Biochemist: The binder covers a patch of helices and loops, rich in arginine and glycine, on a cysteine methyltransferase from Actinomycetes.

The target sequence is: MPGATEPMDETEIDEYADAVLSAVEAVPVGRVSSYGAIAAQVGRALGRGGPRQVARVMRAYGAAVPWYRIARADGTLAPEVASRQAELLATEGVPVRNGRVPRSFRL

The starting minibinder, with two helices, is: SKKEKIERKFEADLKEMELDLKDLKEQLRGAIERLQQVIEKLKNNPEDAEELEKEIEDLRKEIEEIKKQIANAEEQIREKIEEYKRKIKAQ

How do we judge its mutants?

Structural biologist: Each is made from the best design so far, the reference, and compared with it. All structures and binding outcomes here are computed predictions, not measurements.

Biochemist: Is the binder predicted to be worse after D23H?

Structural biologist: Yes, it is expected to bind worse. The binder's D23, in the first helix, forms a salt bridge with target R52, while the mutant has no reliable pose. Histidine is mostly neutral, so the lost charge probably matters.

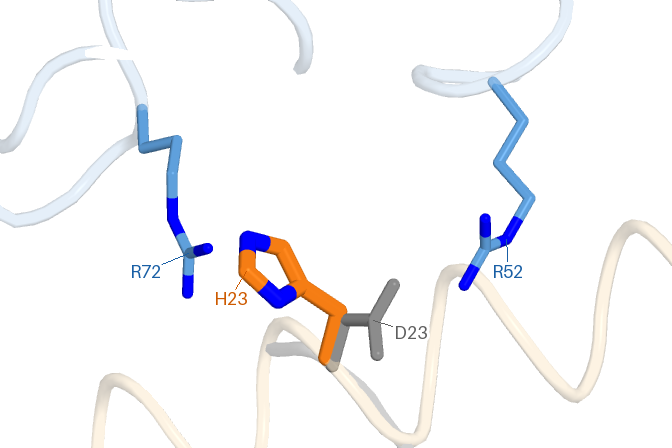
D23H laid onto the reference pose near target R52 and R72, with the old side chain gray, the new one orange and target residues blue. Each close-up shows one of several predicted models, with close polar atoms joined by dashes; the text counts only contacts that most of the models share.

Biochemist: What affinity change is expected for D58E?

Structural biologist: A decrease. D58, in the binder's second helix, rests against target R103, and with glutamate the binder's placement becomes uncertain. The charge is unchanged, which suggests that the extra length fits poorly.

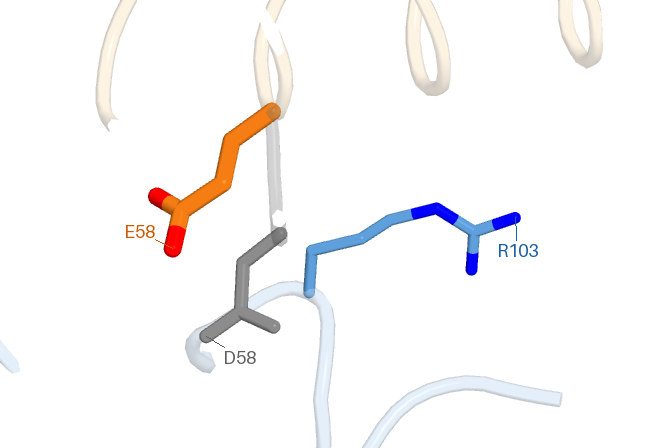
D58E beside target R103.

Biochemist: With D23E and Q69L together, would the complex be more or less stable?

Structural biologist: About equally stable, by prediction, so the reference stays. The binder's E23 keeps the salt bridge to target R52. In the second helix, L69 loses glutamine's hydrogen bond to target S34 but still lies against G36.

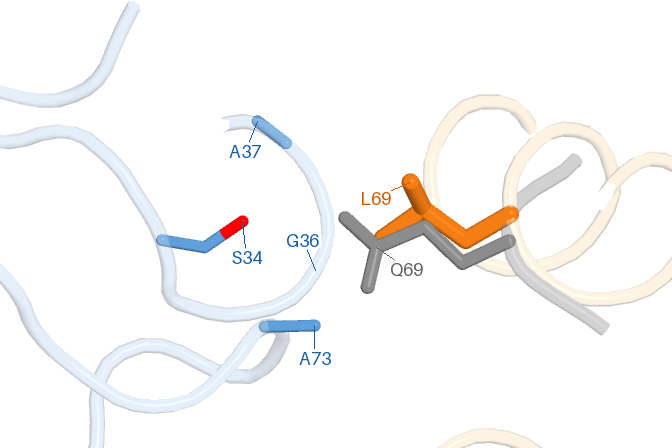
Q69L with target S34, G36, A37 and A73.

Biochemist: What does D23E alone do to the interaction?

Structural biologist: It loosens the modelled interaction. Aspartate's bridge to target R52 gives way to an uncertain pose, perhaps because glutamate is too long. This suggests that Q69L offsets the cost in the double mutant.

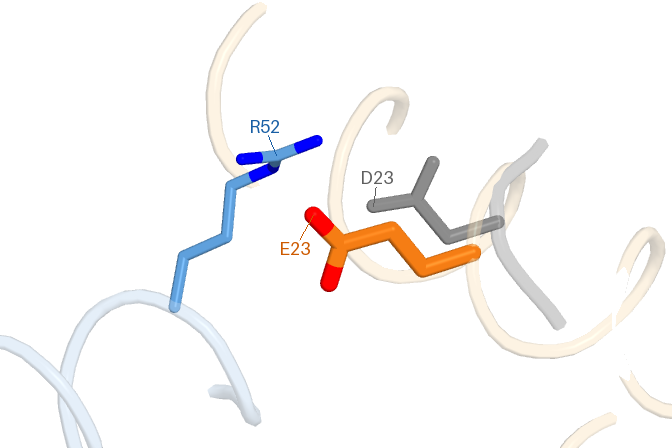
D23E overlaid on the reference pose, beside target R52.

Biochemist: Is binding expected to be worse after M17Y?

Structural biologist: No, it is predicted to improve, and this mutant becomes the reference. Methionine makes no steady contact from the first helix, whereas tyrosine lies against target G49 and hydrogen-bonds to its backbone. Glycine leaves the backbone accessible, which plausibly suits a flat ring bearing a hydroxyl. The binder's D23 also switches its salt bridge from target R52 to R72.

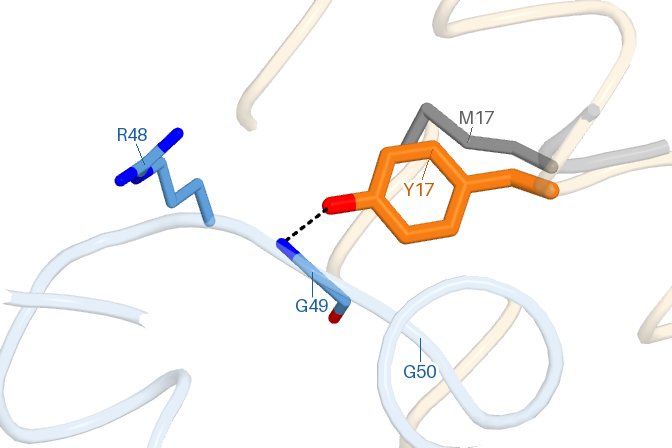
M17Y with target R48, G49 and G50.

Biochemist: How is affinity expected to change with Q27H?

Structural biologist: A large decrease is predicted. The binder's Q27, in the first helix, fits against target R72 and D74 and hydrogen-bonds to the backbone of A73 and D74. The mutant has no dependable pose, and a shorter, stiffer histidine probably cannot reproduce those bonds.

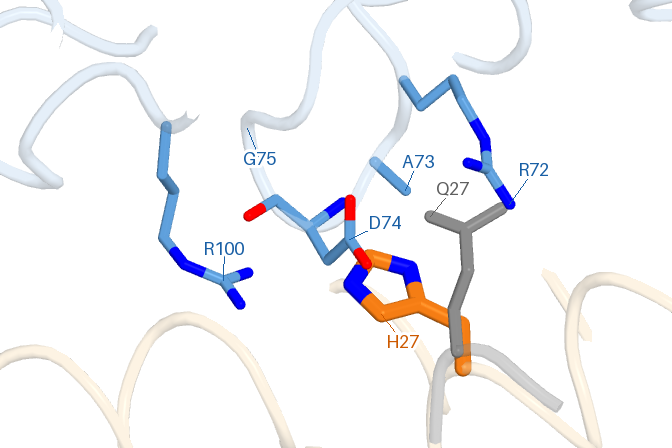
Q27H on the reference pose, with target R72, A73, D74 and R100.

Biochemist: Would L24V make the complex more or less stable?

Structural biologist: Far less stable in the prediction. The binder's L24 only grazes target A73, yet valine leaves the pose unresolved. That contact hardly explains so large an effect, although valine's lower preference for helices may contribute.

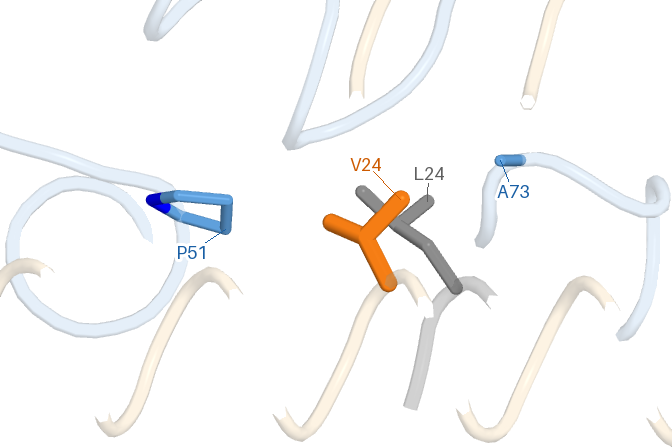
L24V near target P51 and A73.

Biochemist: What does L19Q do to the interaction?

Structural biologist: It greatly loosens the predicted interaction. L19, in the binder's first helix, leans on target R52, and the mutant cannot be placed reliably. Arginine's hydrocarbon stem may prefer a nonpolar neighbour to an amide.

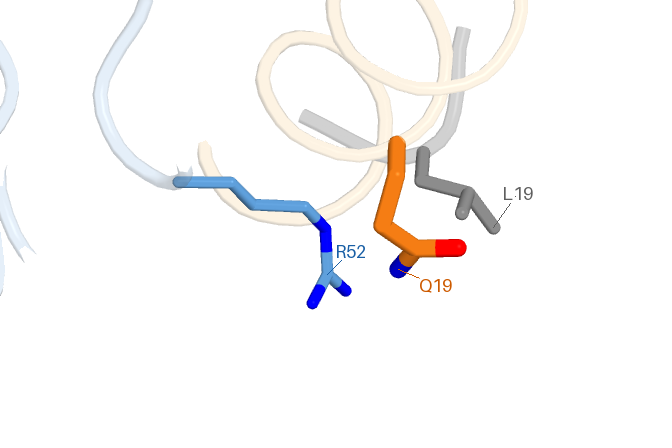
L19Q superimposed on the reference pose, beside target R52.

Biochemist: Is L19H a worse binder than the reference?

Structural biologist: Yes, far worse as modelled, again without a clear pose. Two differently shaped polar residues now fare alike, supporting the idea that target R52 favors hydrophobic packing here.

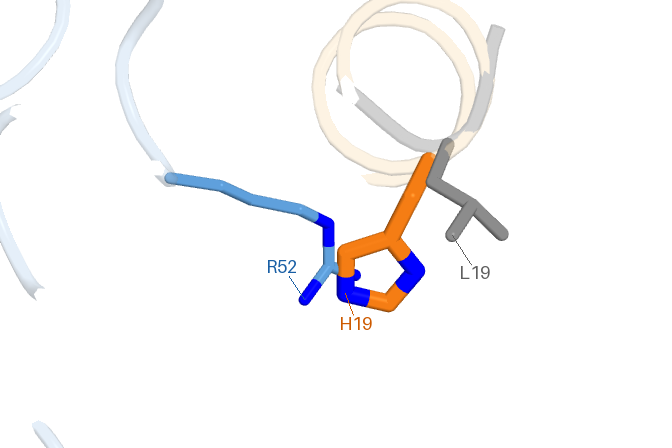
L19H superimposed on the reference pose, beside target R52.

Biochemist: What is the expected affinity change for K61E?

Structural biologist: A large increase, and K61E joins M17Y in the reference. Both lysine and glutamate only brush target R103 from the second helix, and the binder's D20 loses its salt bridge to target R52, so direct contacts don't explain the gain. Replacing a positive charge with a negative one near arginine probably turns repulsion into attraction.

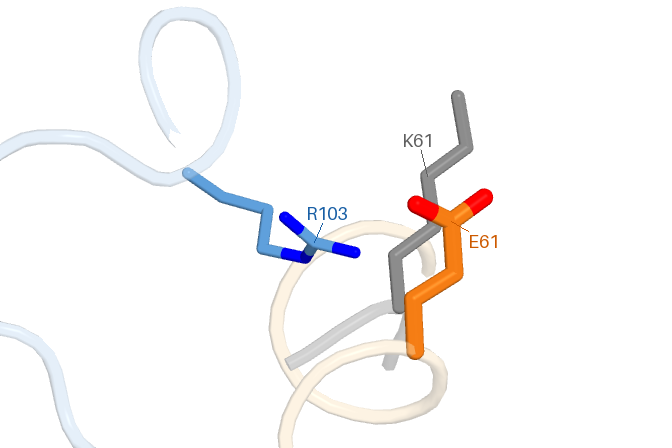
K61E beside target R103.

Biochemist: If E79R and K80L go in together, is the complex more or less stable?

Structural biologist: More stable, by prediction, and both second-helix edits are carried forward. The binder's E79 skims target G47, R79 skims G43 and G47, and neither residue at position 80 makes steady contact. Elsewhere, binder D20 gains packing with target G50, while binder I66 loses it with target D74. These shifts offer no clear explanation, and neither edit can be credited alone.

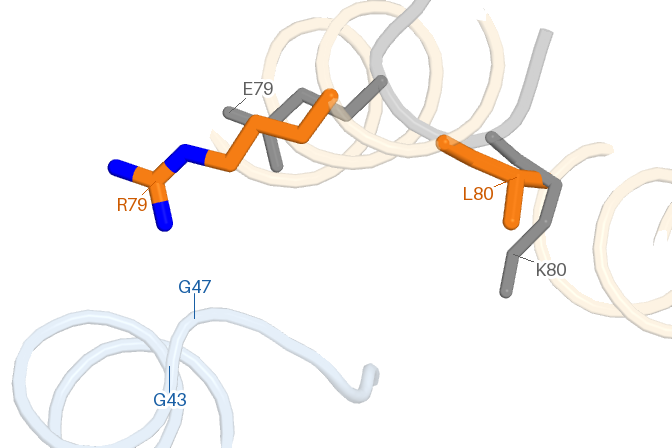
E79R and K80L with target G43 and G47.

Biochemist: What does E75A do to the interaction?

Structural biologist: Nothing notable; the modelled interaction holds and the reference stays. Neither glutamate nor alanine at this second-helix position engages the target consistently.

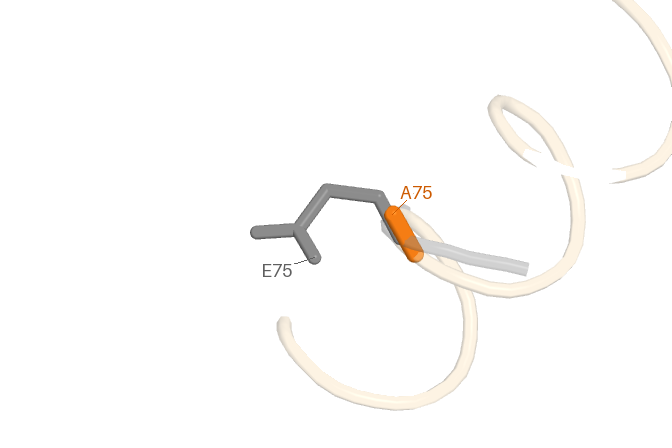
E75A, with no target residue near enough to draw.

Biochemist: Is the binder worse after P46G and Q76M?

Structural biologist: No, it is predicted to bind about the same, and neither edit is kept. Position 46, in the binder's loop, has no steady target contact either way. In the second helix, methionine lies against target R48 just as glutamine does, and binder N72 gains packing with target A40 without evident benefit.

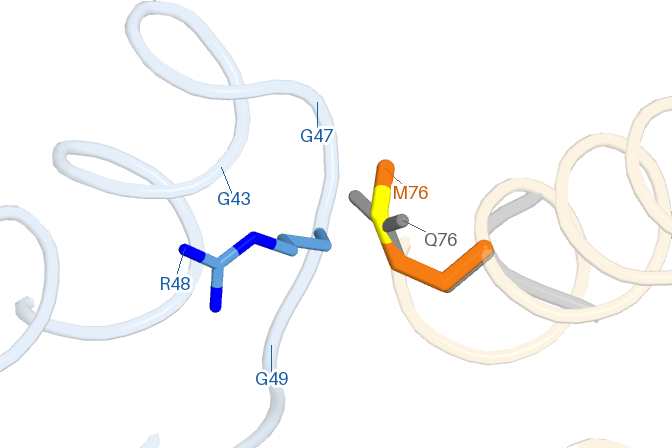
Q76M with target G43, G47, R48 and G49.

Biochemist: What affinity change is expected from D20E with Q69M?

Structural biologist: A large decrease. The binder's D20 nestles against target G50, P51 and R52 and hydrogen-bonds to the R52 backbone, while its Q69 bonds to target S34 and touches G36. The mutant has no trustworthy pose. Glutamate may be too long for that snug site, but either edit could be responsible.

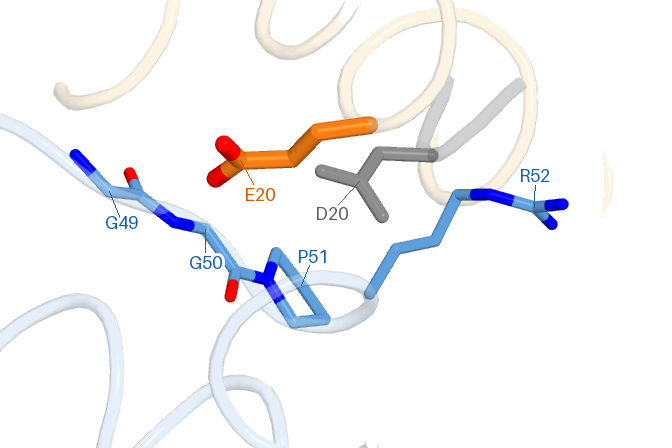
D20E with target G49, G50, P51 and R52.

Biochemist: Would the complex be more or less stable with D23K?

Structural biologist: Much less stable, as computed. The reference's D23 pairs with target R72, and lysine leaves the placement uncertain, probably through charge repulsion. Taken with histidine and glutamate, this suggests that both negative charge and short reach matter.

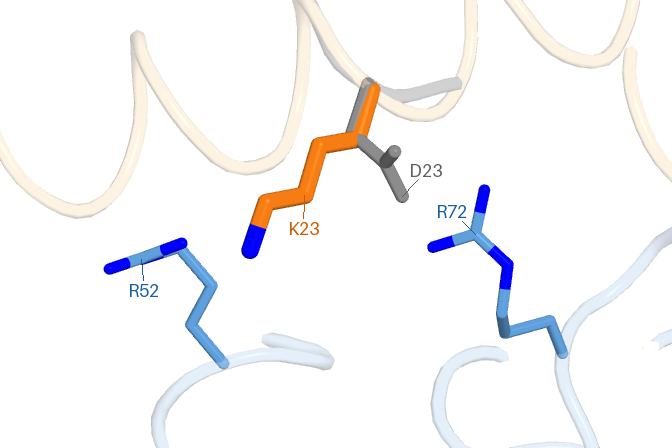
D23K laid onto the reference pose, near target R52 and R72.

Biochemist: What does E62K do to the interaction?

Structural biologist: It sharply loosens the predicted interaction. E62, in the binder's second helix, sits against target D74 and forms a salt bridge with R106. The mutant finds no settled pose, plausibly because lysine repels that arginine.

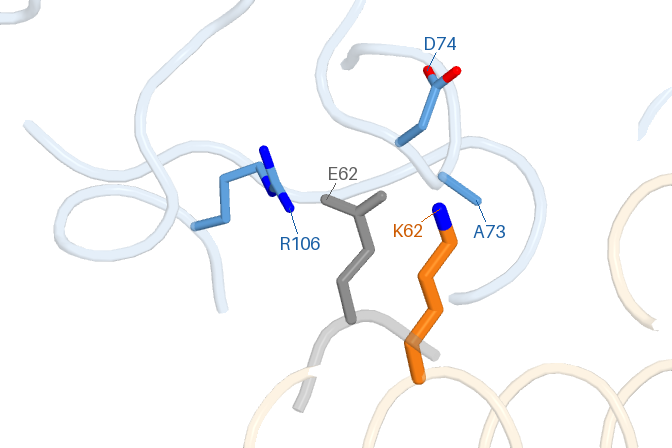
E62K with target A73, D74 and R106.

Biochemist: Is the binder worse with E62R and N72T?

Structural biologist: Yes, predicted binding is far worse. In the reference, E62 bridges to target R106 and N72 lightly touches target A40, while the mutant's pose is unreliable. Charge reversal is the likelier cause given E62K, though N72T is not examined alone.

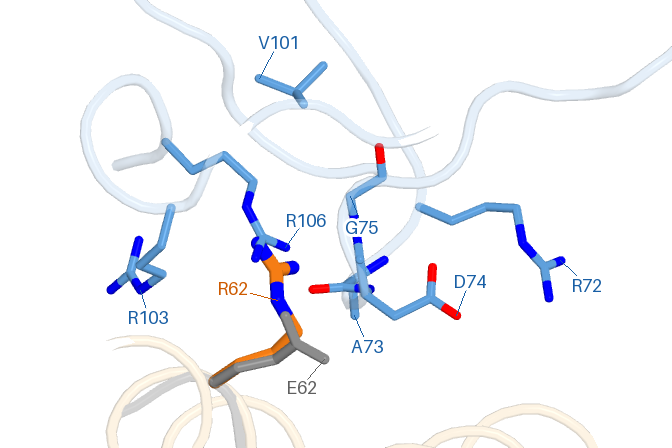
E62R on the reference pose, with target residues including R72, D74, R103 and R106.

Biochemist: Which design is best overall?

Structural biologist: The one carrying M17Y, K61E, E79R and K80L, which is predicted to bind far better than the start. Its interface is modelled with confidence, and in that structure its E61 does form a salt bridge with target R103.

Its sequence is: SKKEKIERKFEADLKEYELDLKDLKEQLRGAIERLQQVIEKLKNNPEDAEELEKEIEDLREEIEEIKKQIANAEEQIRRLIEEYKRKIKAQ

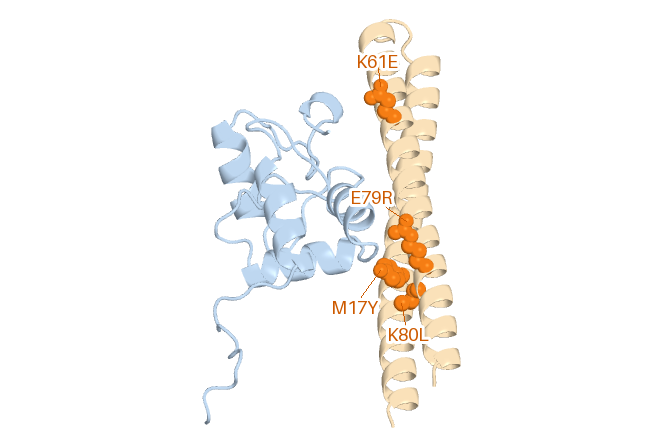
The final complex, with the target pale blue, the binder pale orange and side chains that differ from the start as orange spheres.

Biochemist: So what does this target want from a binder?

Structural biologist: The predictions favor acidic side chains facing its arginines: binder E16 at target R52 and R56, D23 at R72, E61 at R103 and E62 at R106. They also favor hydrogen bonds to the target's backbone from binder Y17, D20 and Q27. Nonpolar packing comes from binder L19 on target R52 and binder I66 on target A73, and leucine is preferred to valine at binder position 24. Binder positions 46, 75 and 76 tolerate the substitutions tried.

The predictions disfavor positive charge at binder positions 23, 61 and 62, polar replacements at 19 and histidine at 23 or 27. Length appears to matter as well as charge, since at 23 and 58 the shorter aspartate is favored over a lone change to glutamate.